The target is the ricin B lectin domain-containing protein from Rhizoctonia solani.

Target sequence: MASLAPGQYFIRAVSQKDPGSDLFATHQGPGNQVEVAPRGAGPQVWEVTPASDQGGHNIRPIELNNLDSAYLRNMMNGTVILGDRQFLRVNAQDGYYNIWGPYRGGTYGAPDWIGVIDGKLVQRTQHDPPPSLDSYLWEFIPA

Starting minibinder sequence: SIEENVERLAKIVERKGLKKAAKKVKRDGLKDLLAVAEEAVNEHFEKFGEPDDELNEFAKKLMQ

All structures and effects of mutations described here come from computational prediction, not from measurement.

## Step 1: positions 50 and 53

If the binder changes E to D at position 50 and D to K at position 53, is it predicted to lose grip on the target?

Result: Yes, its predicted grip loosens sharply, and the starting design remains the template, the best design so far. Loop residue E50 has no steady contact, but D53 in helix 4 forms a salt bridge with target R104. Lysine could turn that attraction into repulsion, though the variant's placement is too uncertain to tell.

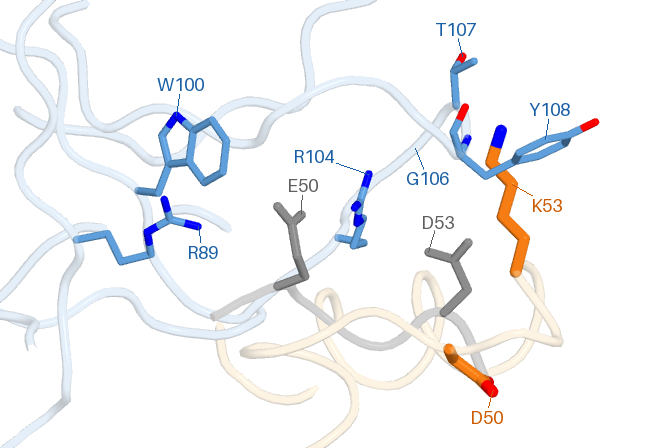
E to D at position 50 and D to K at position 53, overlaid on the template's pose near R104, with old side chains gray, new ones orange and target residues blue. Each close-up shows one of several predicted models, with close polar atoms joined by dashes; the discussion ignores those that don't recur across predictions.

## Step 2: positions 39 and 45

E to Y at position 39 and F to M at position 45: good idea or bad idea for predicted binding?

Result: Good idea; predicted affinity rises, and this becomes the template. Both sit in helix 3, where position 39 makes no steady contact before or after. M45 keeps phenylalanine's contacts with target F87, R89 and P102 but gives up W100 and G101.

Binder N42 leaves target Q86, P102 and Y103 to hydrogen-bond with F87's backbone, binder E46 gains a backbone hydrogen bond to target S52, and binder M63 reaches target N77. Flexible methionine may let the helix settle better, though neither mutation is tested alone.

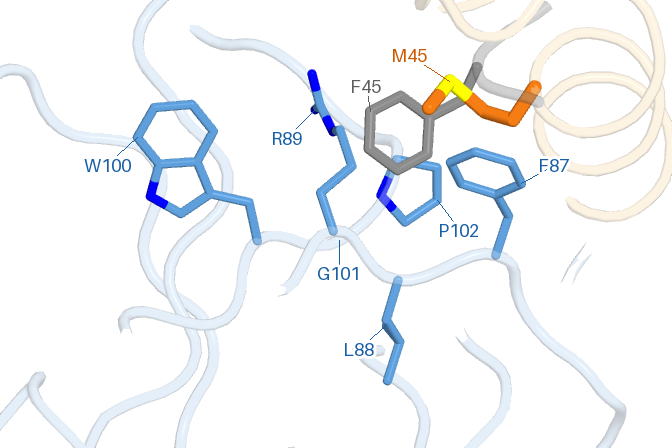
F to M at position 45, beside target F87, R89 and P102.

## Step 3: positions 42 and 60

Which way does predicted affinity move with N to Y at position 42 and K to R at position 60?

Result: Steeply downward, so the template stays, and no reliable complex emerges. A bulky ring may not fit where N42 bonds to target F87's backbone. Arginine also alters the side chain resting on target M76 from helix 4, so either mutation could be responsible.

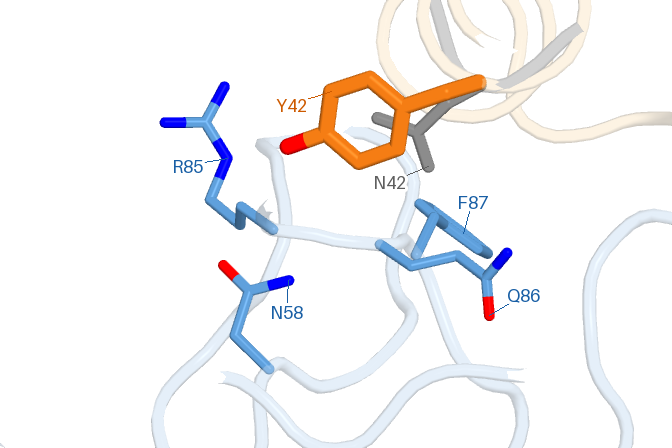
N to Y at position 42, overlaid on the template's pose near target Q86 and F87.

## Step 4: positions 45 and 48

Would M to F at position 45 and F to L at position 48 loosen the modelled grip?

Result: Yes, it loosens, and we keep the template. F45 regains target W100 and G101, while step 2's gains at binder N42, E46 and M63 are undone. That suggests position 45 governs the rearrangement. The drop could also involve L48, which loses a faint contact between helix 3 and target Q54.

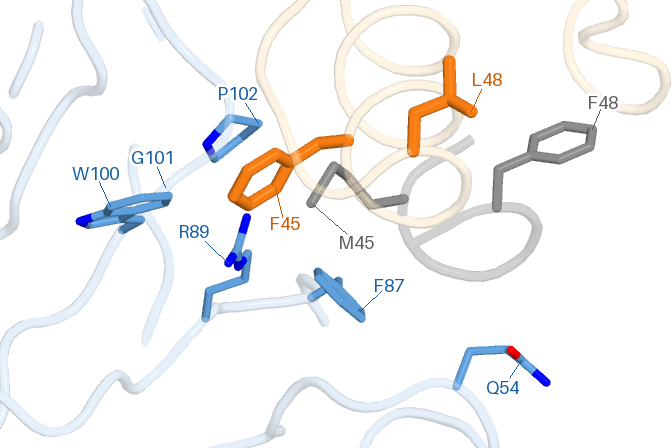
M to F at position 45 and F to L at position 48, with target Q54, F87 and W100.

## Step 5: positions 34 and 45

How about L to Y at position 34 and M to V at position 45: good or bad for binding?

Result: Bad; predicted binding drops heavily, and both are discarded. The model cannot place this variant with confidence. Short, branched valine may fail to reach target F87, R89 and P102 as methionine does. L34 in helix 3 has no steady target contact, but tyrosine there could disturb the binder's fold.

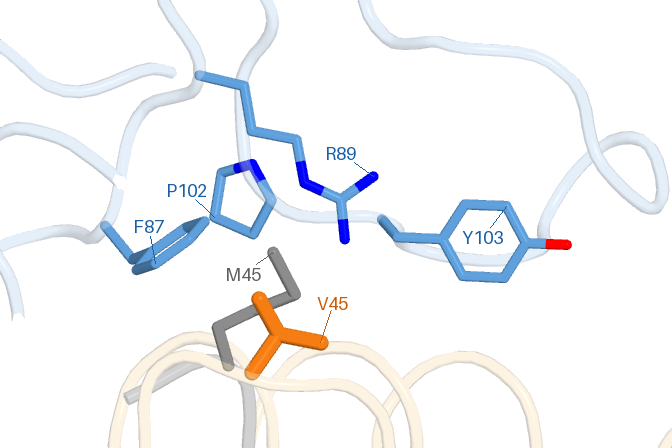
M to V at position 45, near target F87, R89 and P102.

## Step 6: positions 42 and 56

Where does computed affinity go with N to D at both positions 42 and 56?

Result: Far down, leaving the template unchanged and the variant's pose uncertain. N42 bonds to target F87's backbone, while N56 in helix 4 bonds to target R104's backbone and leans on Y103. Aspartate has a similar shape but cannot donate hydrogen bonds, which may matter at either site.

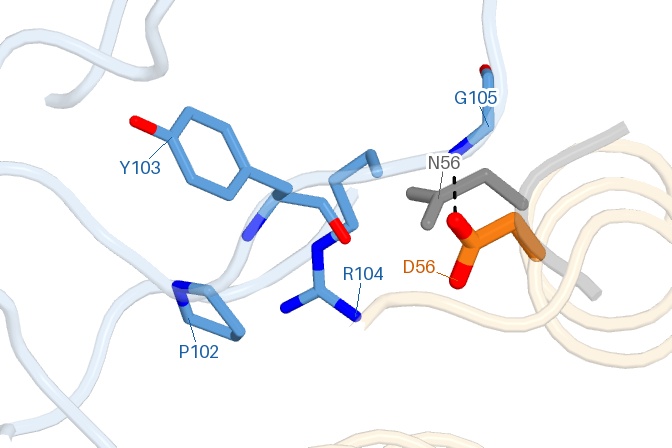
N to D at position 56, beside target P102, Y103 and R104.

## Step 7: positions 46 and 47

With E to S at position 46 and K to M at position 47, would the binder lose grip?

Result: Yes, its predicted grip weakens greatly, so neither carries forward. In the template, E46 in helix 3 lies against target S52 and F87 and forms a salt bridge with R85, whereas K47 only grazes target Q54. No dependable pose appears, but losing glutamate's reach and charge is the likelier problem.

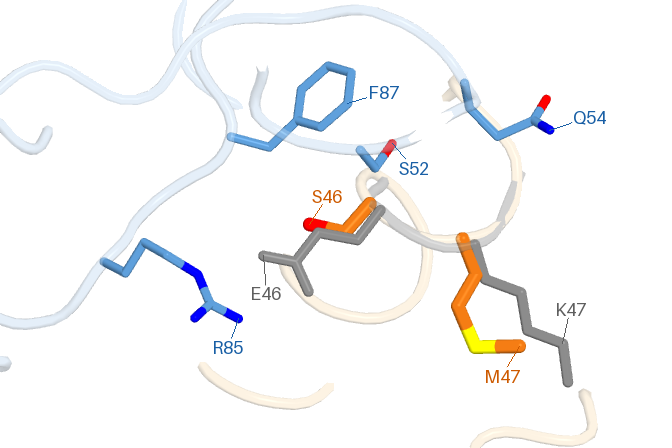
E to S at position 46 and K to M at position 47, overlaid on the template's pose near target S52, Q54 and R85.

## Step 8: positions 46 and 53

Is E to S at position 46 with D to M at position 53 a good idea for binding?

Result: No, predicted binding falls a long way, and the template stands. The mutations remove the acids paired with target R85 and R104, respectively. Losing both salt bridges may explain why no convincing complex forms.

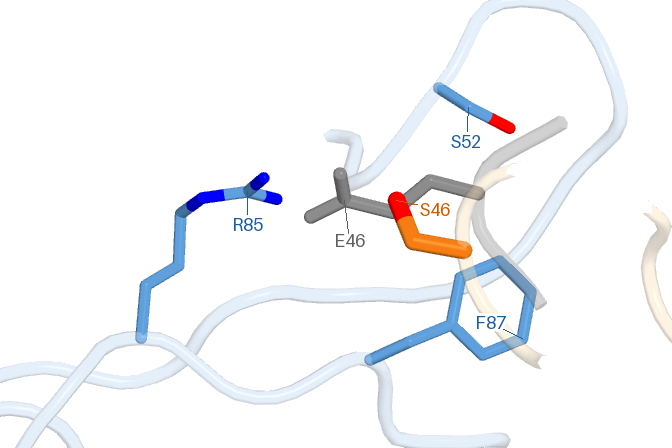
E to S at position 46, near target S52, R85 and F87.

## Step 9: positions 42 and 53

In which direction do N to A at position 42 and D to N at position 53 move affinity?

Result: Sharply downward in the prediction, so both are dropped. Alanine has no polar group to offer target F87's backbone, and asparagine lacks the charge that attracts target R104. With the pose unresolved, either loss is a plausible cause.

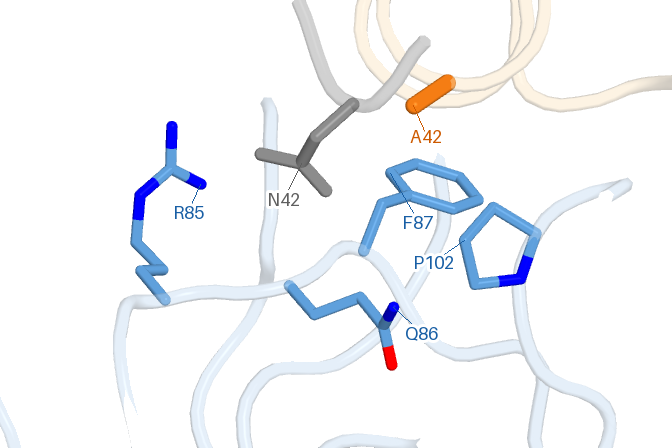
N to A at position 42, beside target Q86 and F87.

## Step 10: positions 38 and 47

Would E to D at position 38 and K to E at position 47 cost the binder its modelled grip?

Result: No, the modelled grip tightens, and this becomes the template. In helix 3, E38 only brushes target R73, M76 and Y103, but the shorter D38 makes a salt bridge with R73 and a hydrogen bond to Y103. Position 47 still just grazes target Q54, though its new negative charge may suit this arginine-rich surface.

Target R104 also switches partners from binder D53 to E50, while D53 settles against target G105 and bonds to G106's backbone. The gain belongs to the two mutations together.

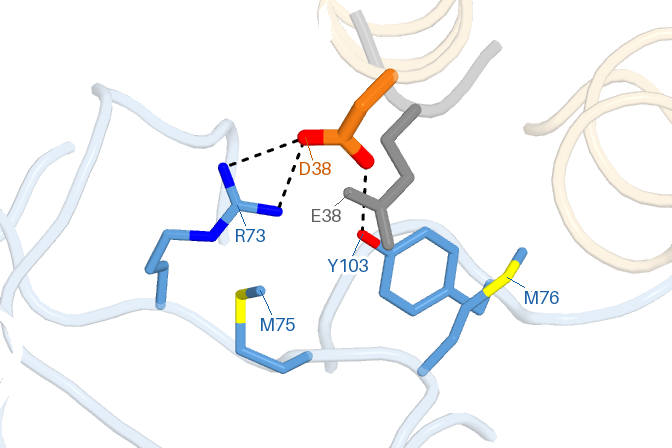
E to D at position 38, with target R73, M76 and Y103.

## Step 11: positions 38 and 50

D to L at position 38 and E to D at position 50: good move or bad move for binding?

Result: Bad move; predicted binding plunges, and the template stays. Leucine cannot make D38's polar bonds to target R73 and Y103, and a shorter acid at 50 may fall short of target R104. The model offers no trustworthy pose to check either idea.

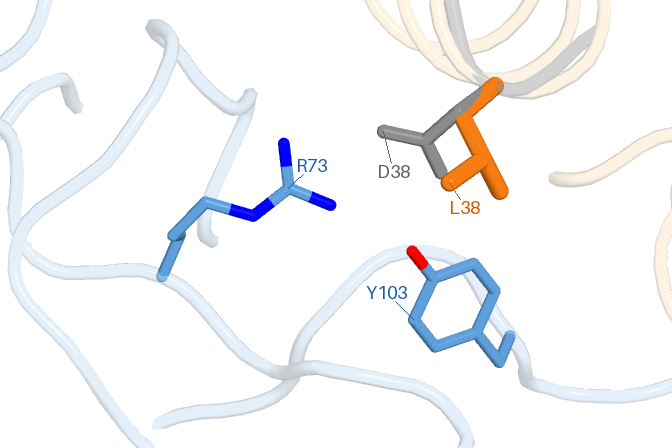
D to L at position 38, overlaid on the template's pose beside target R73 and Y103.

## Step 12: positions 38 and 60

Which way does expected affinity go with D to E at position 38 and K to T at position 60?

Result: Down, by a lot, so neither is kept. E38 retains the salt bridge to target R73 and trades the Y103 hydrogen bond for one to M76's backbone, lying against both residues. T60 hardly reaches target M76, where lysine rested. Binder E50 and D53 also lose their hold on the target's R104–G106 loop, so preserving the R73 pairing appears insufficient.

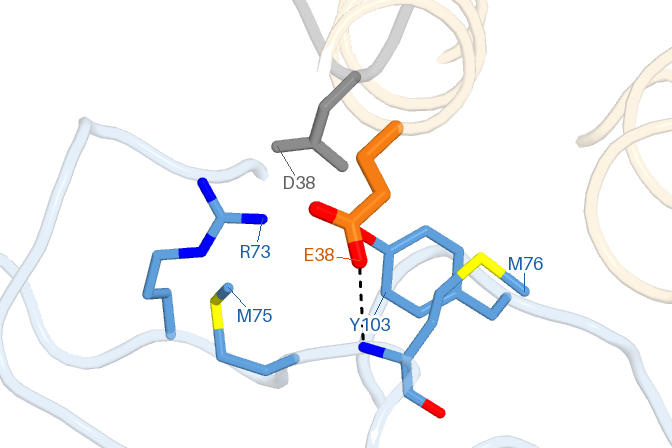
D to E at position 38, among target R73, M76 and Y103.

## Step 13: positions 38 and 46

If we mutate D to Q at position 38 and E to Y at position 46, does the binder lose grip?

Result: Yes, its computed grip slackens drastically, and the template remains. Both replacements can hydrogen-bond, but neither supplies a negative charge for target R73 or R85. Tyrosine may also crowd target S52 and F87, although the variant's position is unclear.

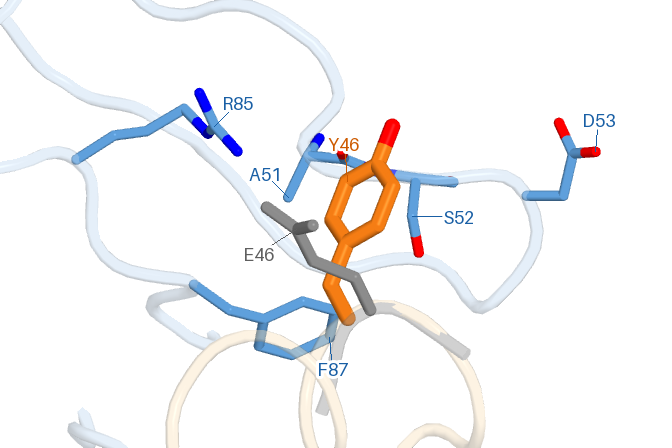
E to Y at position 46, overlaid on the template's pose near target S52, R85 and F87.

## Step 14: positions 42 and 50

Are N to E at position 42 and E to D at position 50 good or bad for binding?

Result: Bad; predicted affinity is far lower, and both are set aside without a reliable pose. Glutamate may not suit N42's niche against target Q86 and F87's backbone, while D50 shortens the reach toward target R104. Acidic side chains seem to need precise placement here.

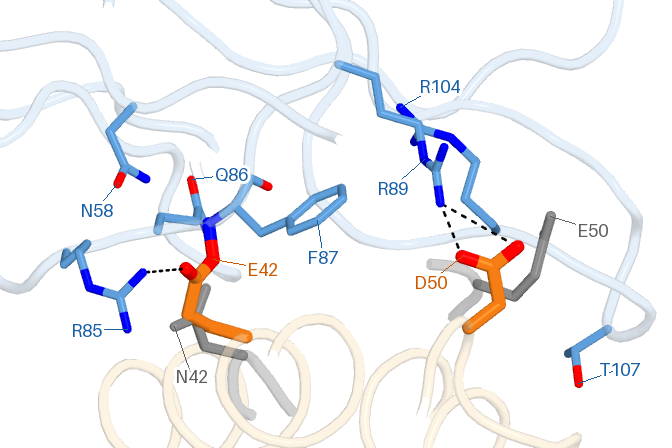
N to E at position 42 and E to D at position 50, with target Q86, F87 and R104.

## Step 15: positions 48 and 51

How does modelled affinity move with F to S at position 48 and P to Q at position 51?

Result: Steeply down, so the template holds. Local contacts hardly explain it: position 48 still skims target Q54, and loop position 51 still rests on target R104. However, binder E50 and D53 lose their links to target R104, G105 and G106. Rigid proline or bulky phenylalanine may help shape the binder's loop.

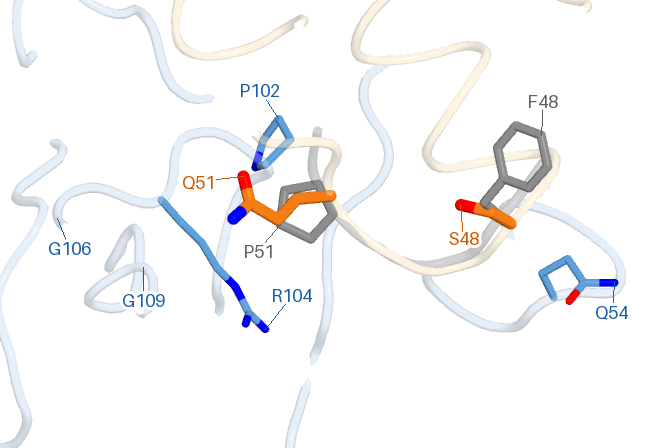
F to S at position 48 and P to Q at position 51, near target Q54 and R104.

## Step 16: positions 45 and 56

Would a variant with M to F at position 45 and N to Y at position 56 lose grip?

Result: Yes, predicted grip is much weaker, and the variant is dropped. Rings replace M45, which lies on target F87 and P102, and N56, which now bonds to P102's backbone and touches Y103. No clear pose emerges. Since F45 still docks in step 4, crowding by Y56 is a reasonable suspect.

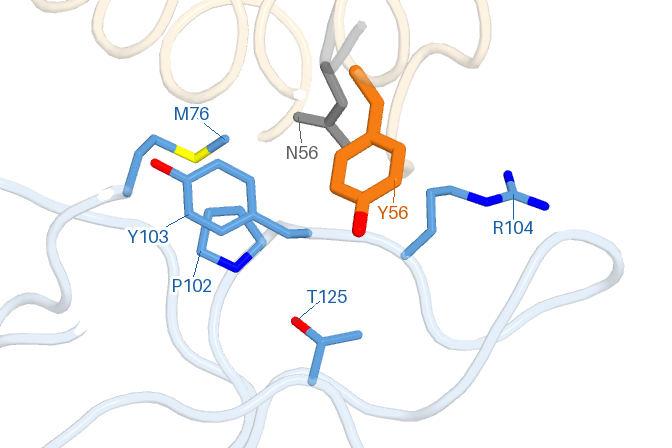
N to Y at position 56, beside target P102, Y103 and R104.

## Step 17: positions 46 and 47

E to K at position 46 and E to L at position 47: good idea or bad idea?

Result: Bad idea; predicted binding falls sharply, and we keep the template. K46 puts a positive charge near target R85, replacing a salt bridge with likely repulsion, while L47 remains at the fringe of target Q54. The binder shifts. Despite some new contacts, its N42 loses the bond to target F87 and its E50 lets go of target R104.

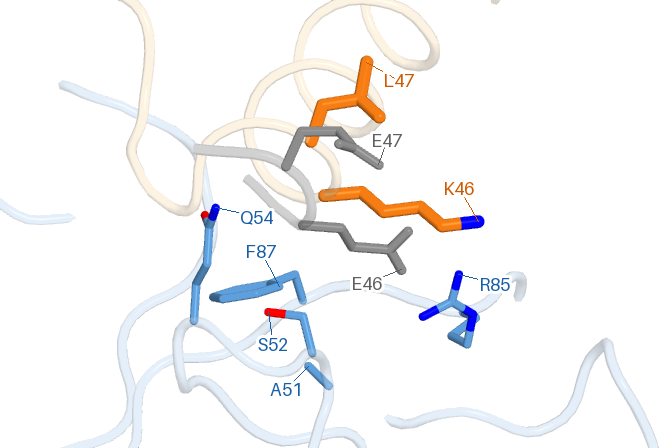
E to K at position 46 and E to L at position 47, with target S52, Q54 and R85.

## Step 18: positions 46 and 60

Which direction does predicted affinity take with E to D at position 46 and K to E at position 60?

Result: Far downward, so neither mutation stays. Aspartate keeps the charge but may be too short to meet target R85 while touching S52 and F87. E60 reverses the charge beside target M76, and without a settled pose the two effects remain entangled.

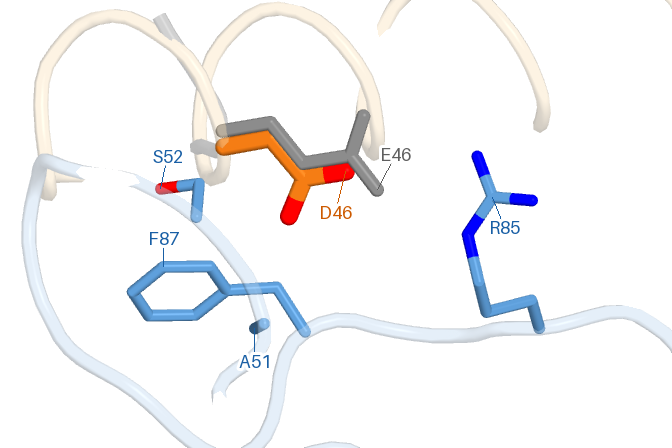
E to D at position 46, overlaid on the template's pose near target S52, R85 and F87.

## Step 19: positions 38 and 48

Would D to F at position 38 and F to K at position 48 loosen the predicted grip?

Result: Yes, greatly, and the template is unchanged. Phenylalanine cannot reproduce D38's salt bridge to target R73 or hydrogen bond to Y103. Lysine at 48 adds positive charge near target Q54, facing an already basic surface. Both could hurt, but the variant cannot be placed reliably.

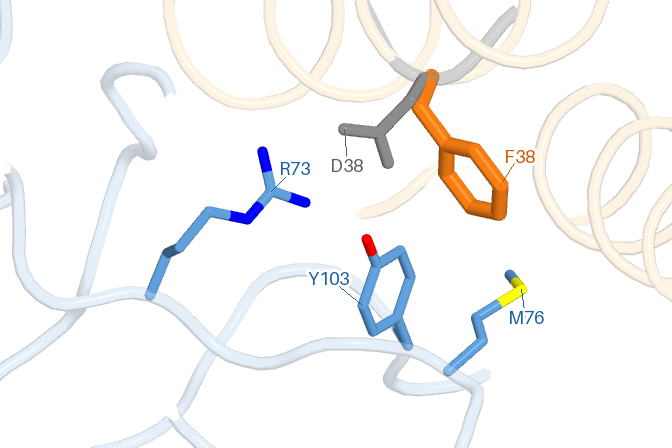
D to F at position 38, overlaid on the template's pose near target R73, M76 and Y103.

## What this target wants

The best design comes from step 10 and is predicted to bind far better than the start, with a confidently modelled interface. It carries E to D at position 38, E to Y at position 39, F to M at position 45 and K to E at position 47.

Final sequence: SIEENVERLAKIVERKGLKKAAKKVKRDGLKDLLAVADYAVNEHMEEFGEPDDELNEFAKKLMQ

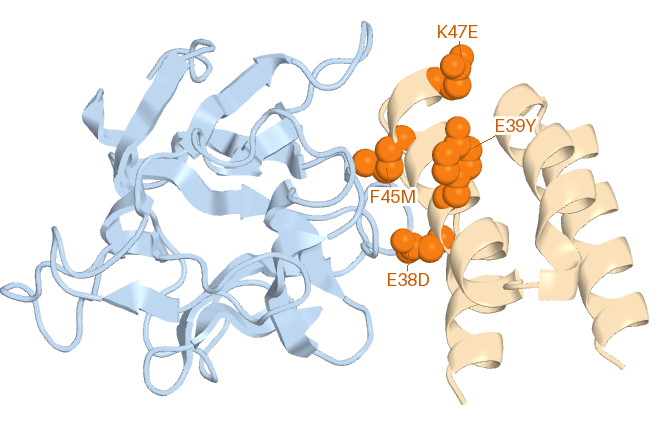
The final complex, with the target pale blue, the binder pale orange and the side chains that differ from the start as orange spheres.

The predictions favor acids of the right length facing the target's arginines: binder D38 for R73, E46 for R85 and E50 for R104. They also favor compact polar side chains against the target's backbone, with binder N42 at F87, N56 at P102 and D53 at G106.

Between these, binder V41 and flexible M45 cover the target's patch of F87, P102 and Y103, while binder A59, K60 and M63 surround target M76. In the binder's loop, G49 bonds through its backbone to target R89, and P51 rests on target R104.

Because mutations come in pairs, each individual preference is an inference. Still, the predictions argue against neutralizing or reversing the interface acids, changing their length, placing rings at binder positions 38, 42, 46 or 56, or replacing F48 and P51 around the loop.